Client: My target is an EthD domain-containing protein from Pseudomonas, and the site is a mostly helical surface.

Target sequence: MFTVAFMFRRKPGLSRETFDALYEAHREVMTRESRGLVSYVQYPTRAVADVGGIVCNAGATTYDALSIYTYHCEADAVFTTQRVAVVEDSERFIDFSSMVTLAVNAHTVVEA

Starting nanobody: EVQLVESGGGLVQAGGSLRLSCVASGIVKKMVFTAWYRQPPGNERDWVATINNDRLYYADSVKGRFTVSRDNAKNTLYLQMNSLEPEDTATYYCWDAGNSIWGQGTLVTVSS

Computed backbone of the complex, before any changes:
């Protein structure tokens, strides 16, 4: 298993509404184009200042989304992320210069 | 405005070598995440190789024969192609994620 997180801002010039629509459309592209995809979860961010005693910062560096993908292996993640169809769809809404990429391990402490 | 220009394509015999260059010009964001793609005649564009920071990735079909590298001082991405096969015949494109831009392509023809 290989889990990767991508955190990014919307492409400059996009409204949040247009970004959200393109991000949603990306779900179909990734289900179609991925190799070895086990799970994919989208976390479009919310602008909140304070949530139940948790201080949320919404500064100039605020990110618009977090995407978490799990693949069977790293090679599947690399193959998928480099596919032309994936790159071209991502270019519609992602500011790649903002993107933070983390390879992560999942440890589920409490199950919903 | 940012431009990527590929060069070094040409006609080469099977088993031969070529070195492609991709030079970035204009107001260039640092080239950190860059890649080579190729489009065989009559086919879709396929991924070839990526350099992301210092990590190198290759498509299975070129692994061991092609090497990607970058010279940040010259804003140049390179693709060294060894042991060329007729199946490597394609127009080769470079892509830079940070600048969100594709090059115009350079044709490589490998004769038997």

Consultant: Every effect on binding here comes from a computed assessment of a modelled structure, not from an experiment. Numbering is sequential along each chain, with no antibody scheme.

The nanobody's Phe33, Tyr37, Trp47 and Thr50 surround target Gln82. Its Trp47 and Tyr57 cover target Val78, while its Tyr37 and Arg45 meet target Val84. Its Trp95 and Trp102 hydrogen-bond to target Glu91, and its Arg55 pairs with target Glu74.

Client: How do the nanobody mutations threonine 50 to histidine and alanine 97 to tryptophan look for binding?

Consultant: Poor; predicted binding deteriorates sharply. In CDR2, Thr50 hydrogen-bonds to target Gln82, and in CDR3, Ala97 rests against target Phe96. Bigger rings may crowd these spots, but the variant has no reliable pose to inspect.

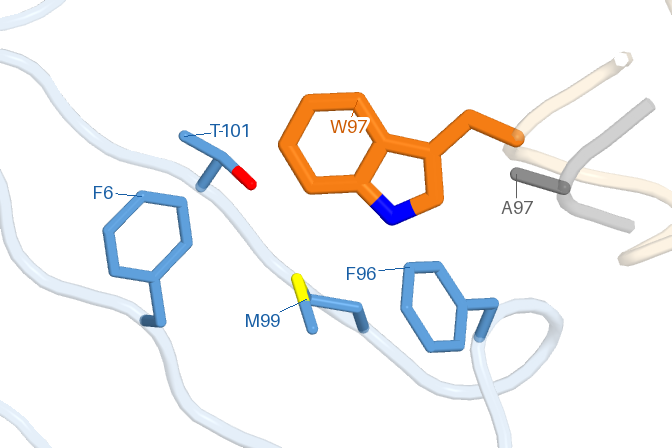
Alanine 97 to tryptophan, with the old side chain gray, the new one orange, and target residues including Phe96 and Met99 blue. Throughout, dashed lines are the polar contacts of just the one model drawn; some don't hold up in repeat predictions, and the text doesn't count them.

Client: Is the variant with phenylalanine 33 to asparagine and glycine 98 to valine worth pursuing?

Consultant: Yes, it's predicted to bind better, and becomes the running best. Gly98 only grazes the target, whereas Val98 sits against target Ser97. That may outweigh two lost contacts, CDR1 position 33 with target Gln82 and nanobody Trp95 with target Phe96, though neither mutation is isolated.

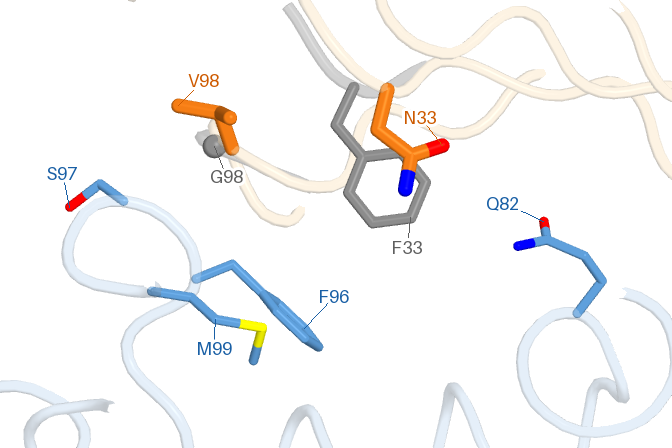
Glycine 98 to valine and phenylalanine 33 to asparagine, with target Gln82, Phe96 and Ser97.

Client: How's binding affected by alanine 35 to histidine and tyrosine 57 to tryptophan?

Consultant: Very negatively, in the prediction, with no trustworthy placement. Ala35 just reaches target Gln82, and Tyr57 lies on target Val78. Either spot may lack room for more bulk.

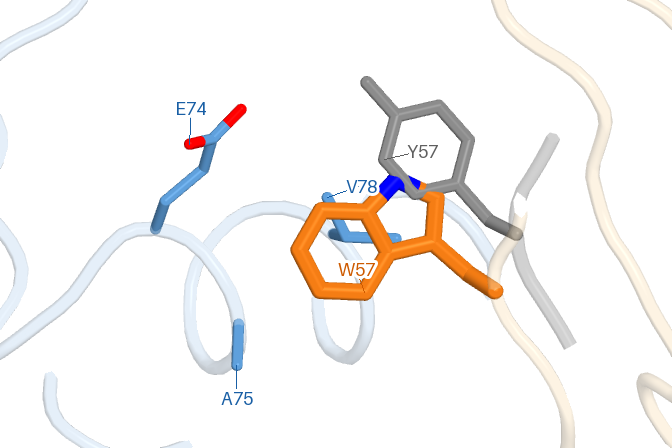
Tyrosine 57 to tryptophan, with target Glu74 and Val78.

Client: Does tyrosine 57 to threonine with serine 100 to isoleucine help or hurt?

Consultant: It hurts predicted binding badly, leaving the new contacts unknown. Threonine may be too short to replace the ring on target Val78, and isoleucine puts a greasy group where Ser100 skims target Glu91 and Phe96.

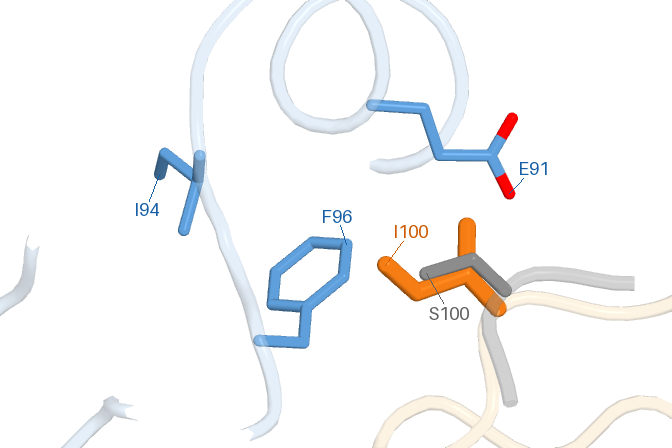
Serine 100 to isoleucine, with target Glu91 and Phe96.

Client: What are arginine 55 to lysine and tryptophan 95 to leucine likely to do to binding?

Consultant: Likely diminish it greatly; no convincing complex is predicted. Lysine keeps the charge that pairs with target Glu74 but has less reach. Trp95 lies against target Val87 and donates a hydrogen bond to target Glu91, which leucine's side chain cannot do.

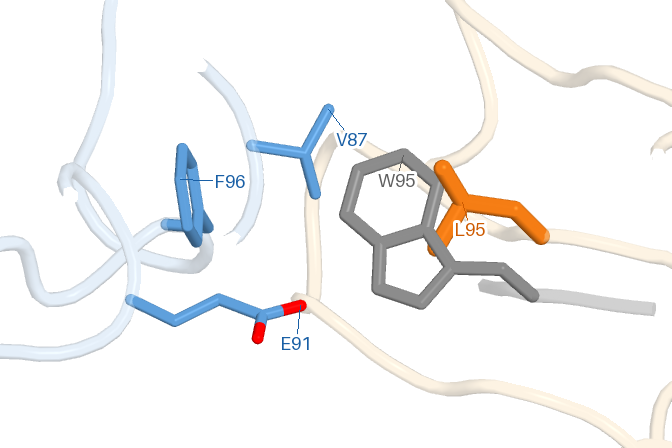
Tryptophan 95 to leucine, with target Val87 and Glu91.

Client: How do threonine 50 to lysine and serine 100 to tyrosine look?

Consultant: Poor; computed binding falls steeply, and the pose is uncertain. Long, charged lysine may not fit where Thr50 bonds to target Gln82, and tyrosine adds considerable bulk near target Glu91 and Phe96.

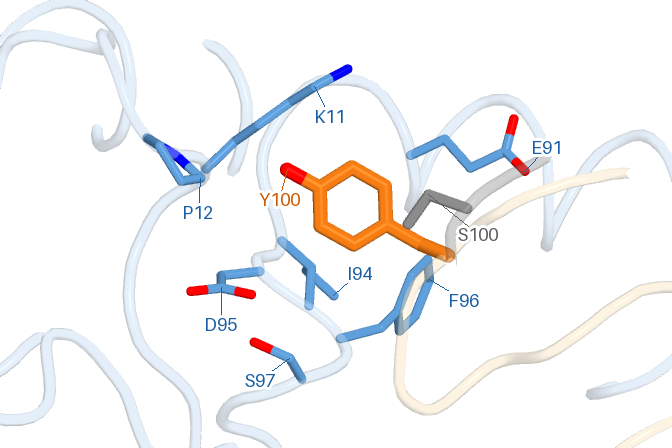
Serine 100 to tyrosine, with target Lys11, Glu91 and Phe96.

Client: Is tryptophan 95 to tyrosine with alanine 97 to valine worth pursuing?

Consultant: No, it's expected to bind worse. Tyr95 keeps the contact with target Val87 and the hydrogen bond to target Glu91. Val97 only brushes target Phe96, like alanine in the running best. The contacts don't explain this decline.

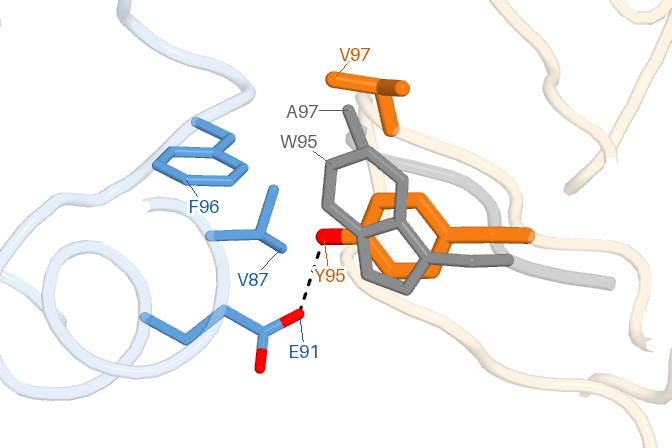
Tryptophan 95 to tyrosine and alanine 97 to valine, with target Val87, Glu91 and Phe96.

Client: How's binding affected by asparagine 33 to tyrosine and isoleucine 101 to arginine?

Consultant: Positively, by prediction, so both join the running best. Neither old residue has a steady contact. Tyr33 now leans on target Gln82 and hydrogen-bonds to it, plausibly because it combines reach with a polar tip. Nanobody Arg101 grazes target Glu91, while the salt bridge from Arg55 to target Glu74 drops out. Either mutation could supply the gain.

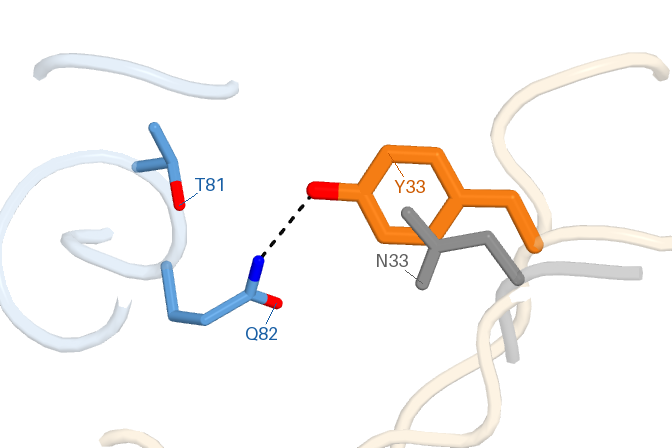
Asparagine 33 to tyrosine, with target Thr81 and Gln82.

Client: Does methionine 31 to arginine with asparagine 52 to arginine help or hurt?

Consultant: It helps modelled binding, and both carry forward. Asn52 has no stable partner, but the longer Arg52 hydrogen-bonds to Thr101 on a target strand. Position 31 makes no steady contact either way, so the new bond is a plausible, unproven cause.

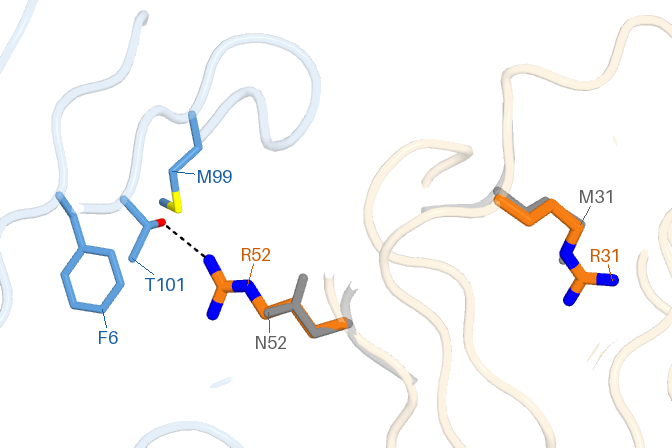
Asparagine 52 to arginine and methionine 31 to arginine, with target Phe6, Met99 and Thr101.

Client: What are threonine 34 to leucine and arginine 101 to isoleucine likely to do?

Consultant: Likely diminish binding, the prediction says. Neither position holds the target steadily before or after, but the pose shifts, suggesting an indirect effect. Nanobody Tyr37 and Thr50 lose packing against target Gln82, and Arg45 leaves target Val84. Nanobody Lys29 nears target Lys11, a like charge. New contacts, Tyr33 with target Val87 and a hydrogen bond from Trp47 to target Gln82, apparently don't compensate.

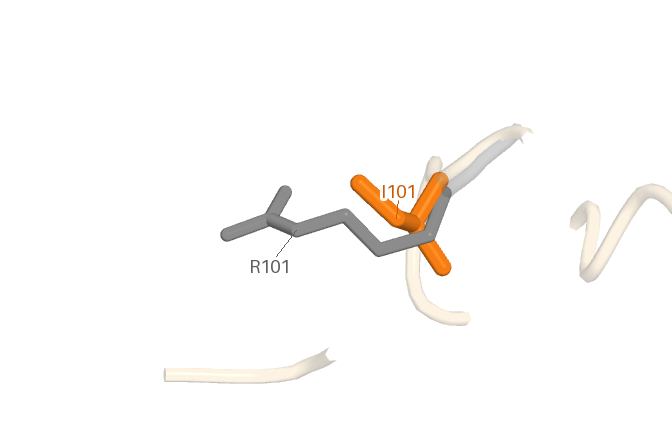
Arginine 101 to isoleucine, with the old binder laid onto the new pose and no target residue close enough to draw.

Client: How do tyrosine 33 to tryptophan and threonine 50 to glutamate look?

Consultant: Poor; predicted binding is far weaker, with no dependable pose. In the running best, Tyr33 and Thr50 both hydrogen-bond to target Gln82, and larger replacements may spoil that geometry.

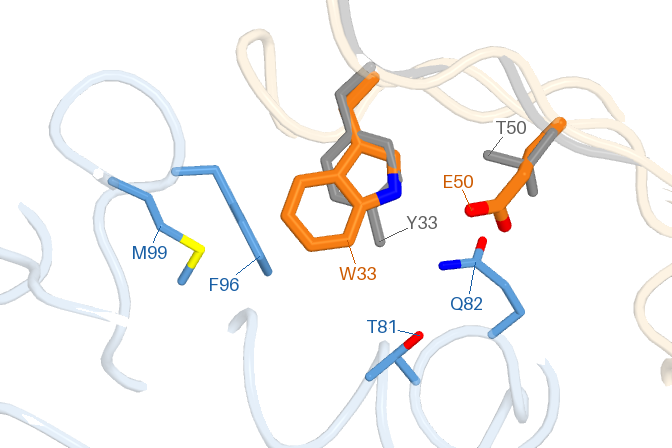
Tyrosine 33 to tryptophan and threonine 50 to glutamate, laid onto the earlier pose, with target Gln82 and Phe96.

Client: Is tyrosine 33 to valine with valine 98 to leucine worth pursuing?

Consultant: No, it's predicted to bind far worse and can't be placed reliably. Valine probably can't span target Gln82 and Phe96 as Tyr33 now does, and leucine may fit less neatly against target Ser97.

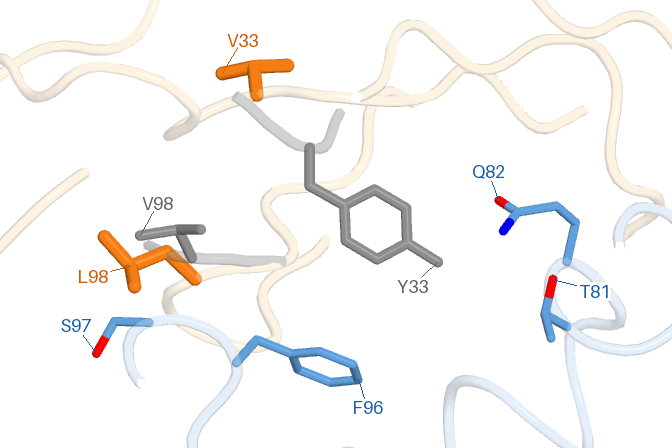
Tyrosine 33 to valine and valine 98 to leucine, laid onto the earlier pose, with target Gln82, Phe96 and Ser97.

Client: How's binding affected by tyrosine 33 to aspartate and tyrosine 57 to arginine?

Consultant: Very negatively, as modelled, and no clear arrangement emerges. The rings covering target Phe96 and Val78 give way to charged groups, which probably suit those nonpolar surfaces poorly.

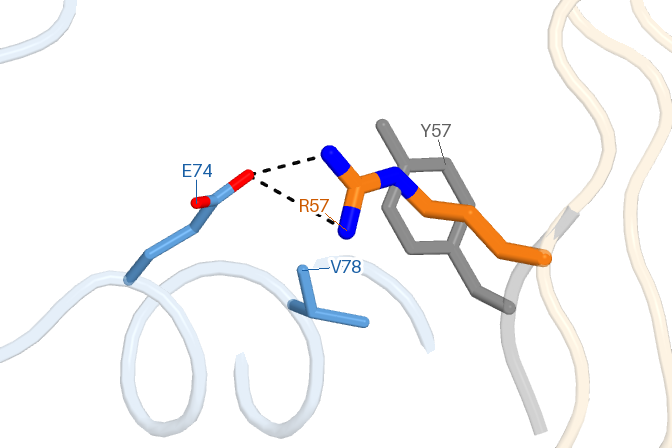
Tyrosine 57 to arginine, with target Glu74 and Val78.

Client: Does arginine 52 to phenylalanine with valine 98 to leucine help or hurt?

Consultant: It hurts computed binding severely, leaving the pose unresolved. Phenylalanine cannot replace arginine's hydrogen bond to target Thr101. Leucine again replaces the valine beside target Ser97, but neither round separates its effect.

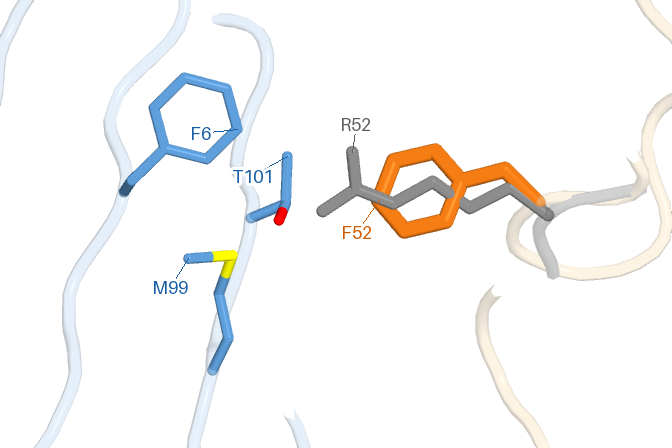
Arginine 52 to phenylalanine, laid onto the earlier pose, with target Phe6, Met99 and Thr101.

Client: What are arginine 52 to glutamine and tyrosine 57 to aspartate likely to do?

Consultant: Likely diminish binding a great deal, by prediction. The shorter Gln52 only skims target Met99 and Thr101, losing the hydrogen bond, and Asp57 leaves target Val78. Nanobody Tyr33 also loses its bond to target Gln82, suggesting wider loosening.

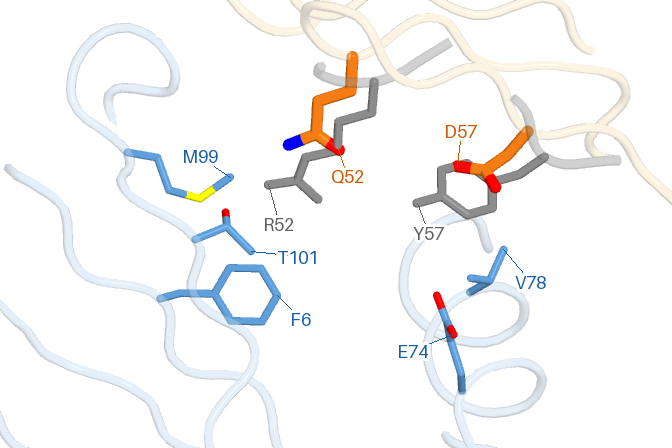
Arginine 52 to glutamine and tyrosine 57 to aspartate, with target Val78, Met99 and Thr101.

Client: How do tyrosine 33 to arginine and valine 98 to tyrosine look?

Consultant: Poor; expected binding drops heavily, without a credible pose. Flexible arginine may not replace the ring between target Gln82 and Phe96, and tyrosine may crowd target Ser97.

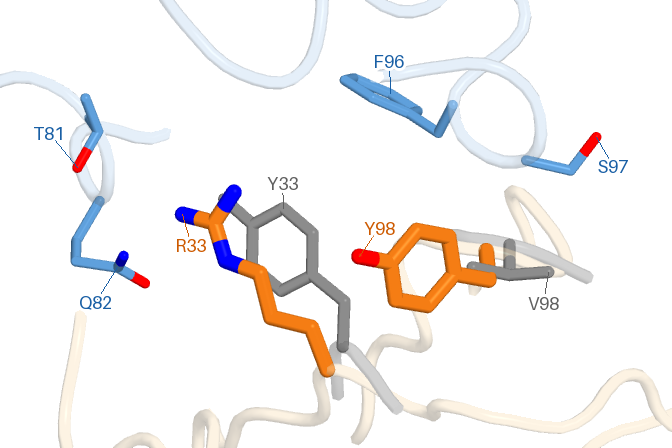
Tyrosine 33 to arginine and valine 98 to tyrosine, with target Gln82, Phe96 and Ser97.

Client: Is tyrosine 33 to asparagine with valine 98 to aspartate worth pursuing?

Consultant: No, predicted binding is far worse, and the new contacts are uncertain. Tyr33's bond to target Gln82 is given up, but an earlier running best tolerates Asn33 alongside Val98. That casts suspicion on placing aspartate's charge against target Ser97, although other positions differ too.

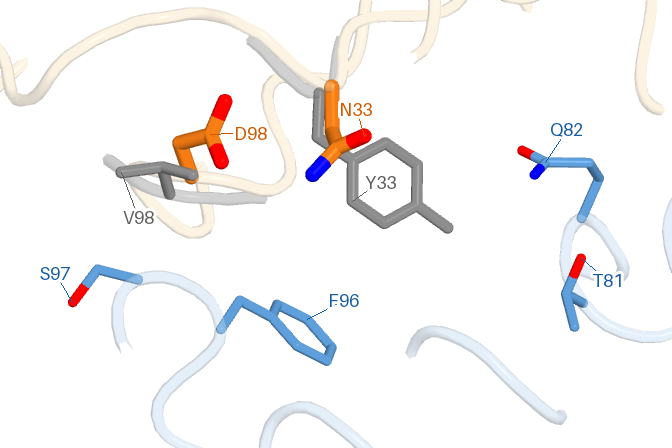
Tyrosine 33 to asparagine and valine 98 to aspartate, with target Gln82, Phe96 and Ser97.

Client: Which design is best overall?

Consultant: The one from round nine, carrying Arg31, Tyr33, Arg52, Val98 and Arg101. It's predicted to bind far better than the start, with moderate confidence in its interface.

Its sequence: EVQLVESGGGLVQAGGSLRLSCVASGIVKKRVYTAWYRQPPGNERDWVATIRNDRLYYADSVKGRFTVSRDNAKNTLYLQMNSLEPEDTATYYCWDAVNSRWGQGTLVTVSS

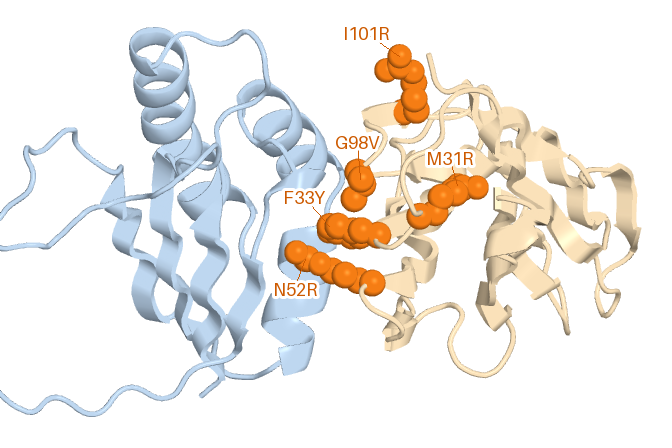
The whole final complex, with the target pale blue, the binder pale orange, and side chains that differ from the start as orange spheres.

Client: What does this target want from a binder?

Consultant: The predictions favor surrounding target Gln82 with hydrogen bonds, from nanobody Tyr33, a small Thr50 and, to its backbone, Tyr37. They favor aromatic cover from Trp47 and Tyr57 on target Val78, Tyr37 and Arg45 against target Val84, and Trp95 and Trp102 as donors to target Glu91.

Around these, they favor a long donor, Arg52, for target Thr101, and compact Ala97 and Val98 against target Phe96 and Ser97. The salt bridge from Arg55 to target Glu74 is also back in the best design.

They disfavor variants that enlarge nanobody position 50, replace its Tyr57, Trp95 or Arg52, or put something larger or charged in place of its Val98. Since the mutations come in pairs, each single-position preference remains an inference.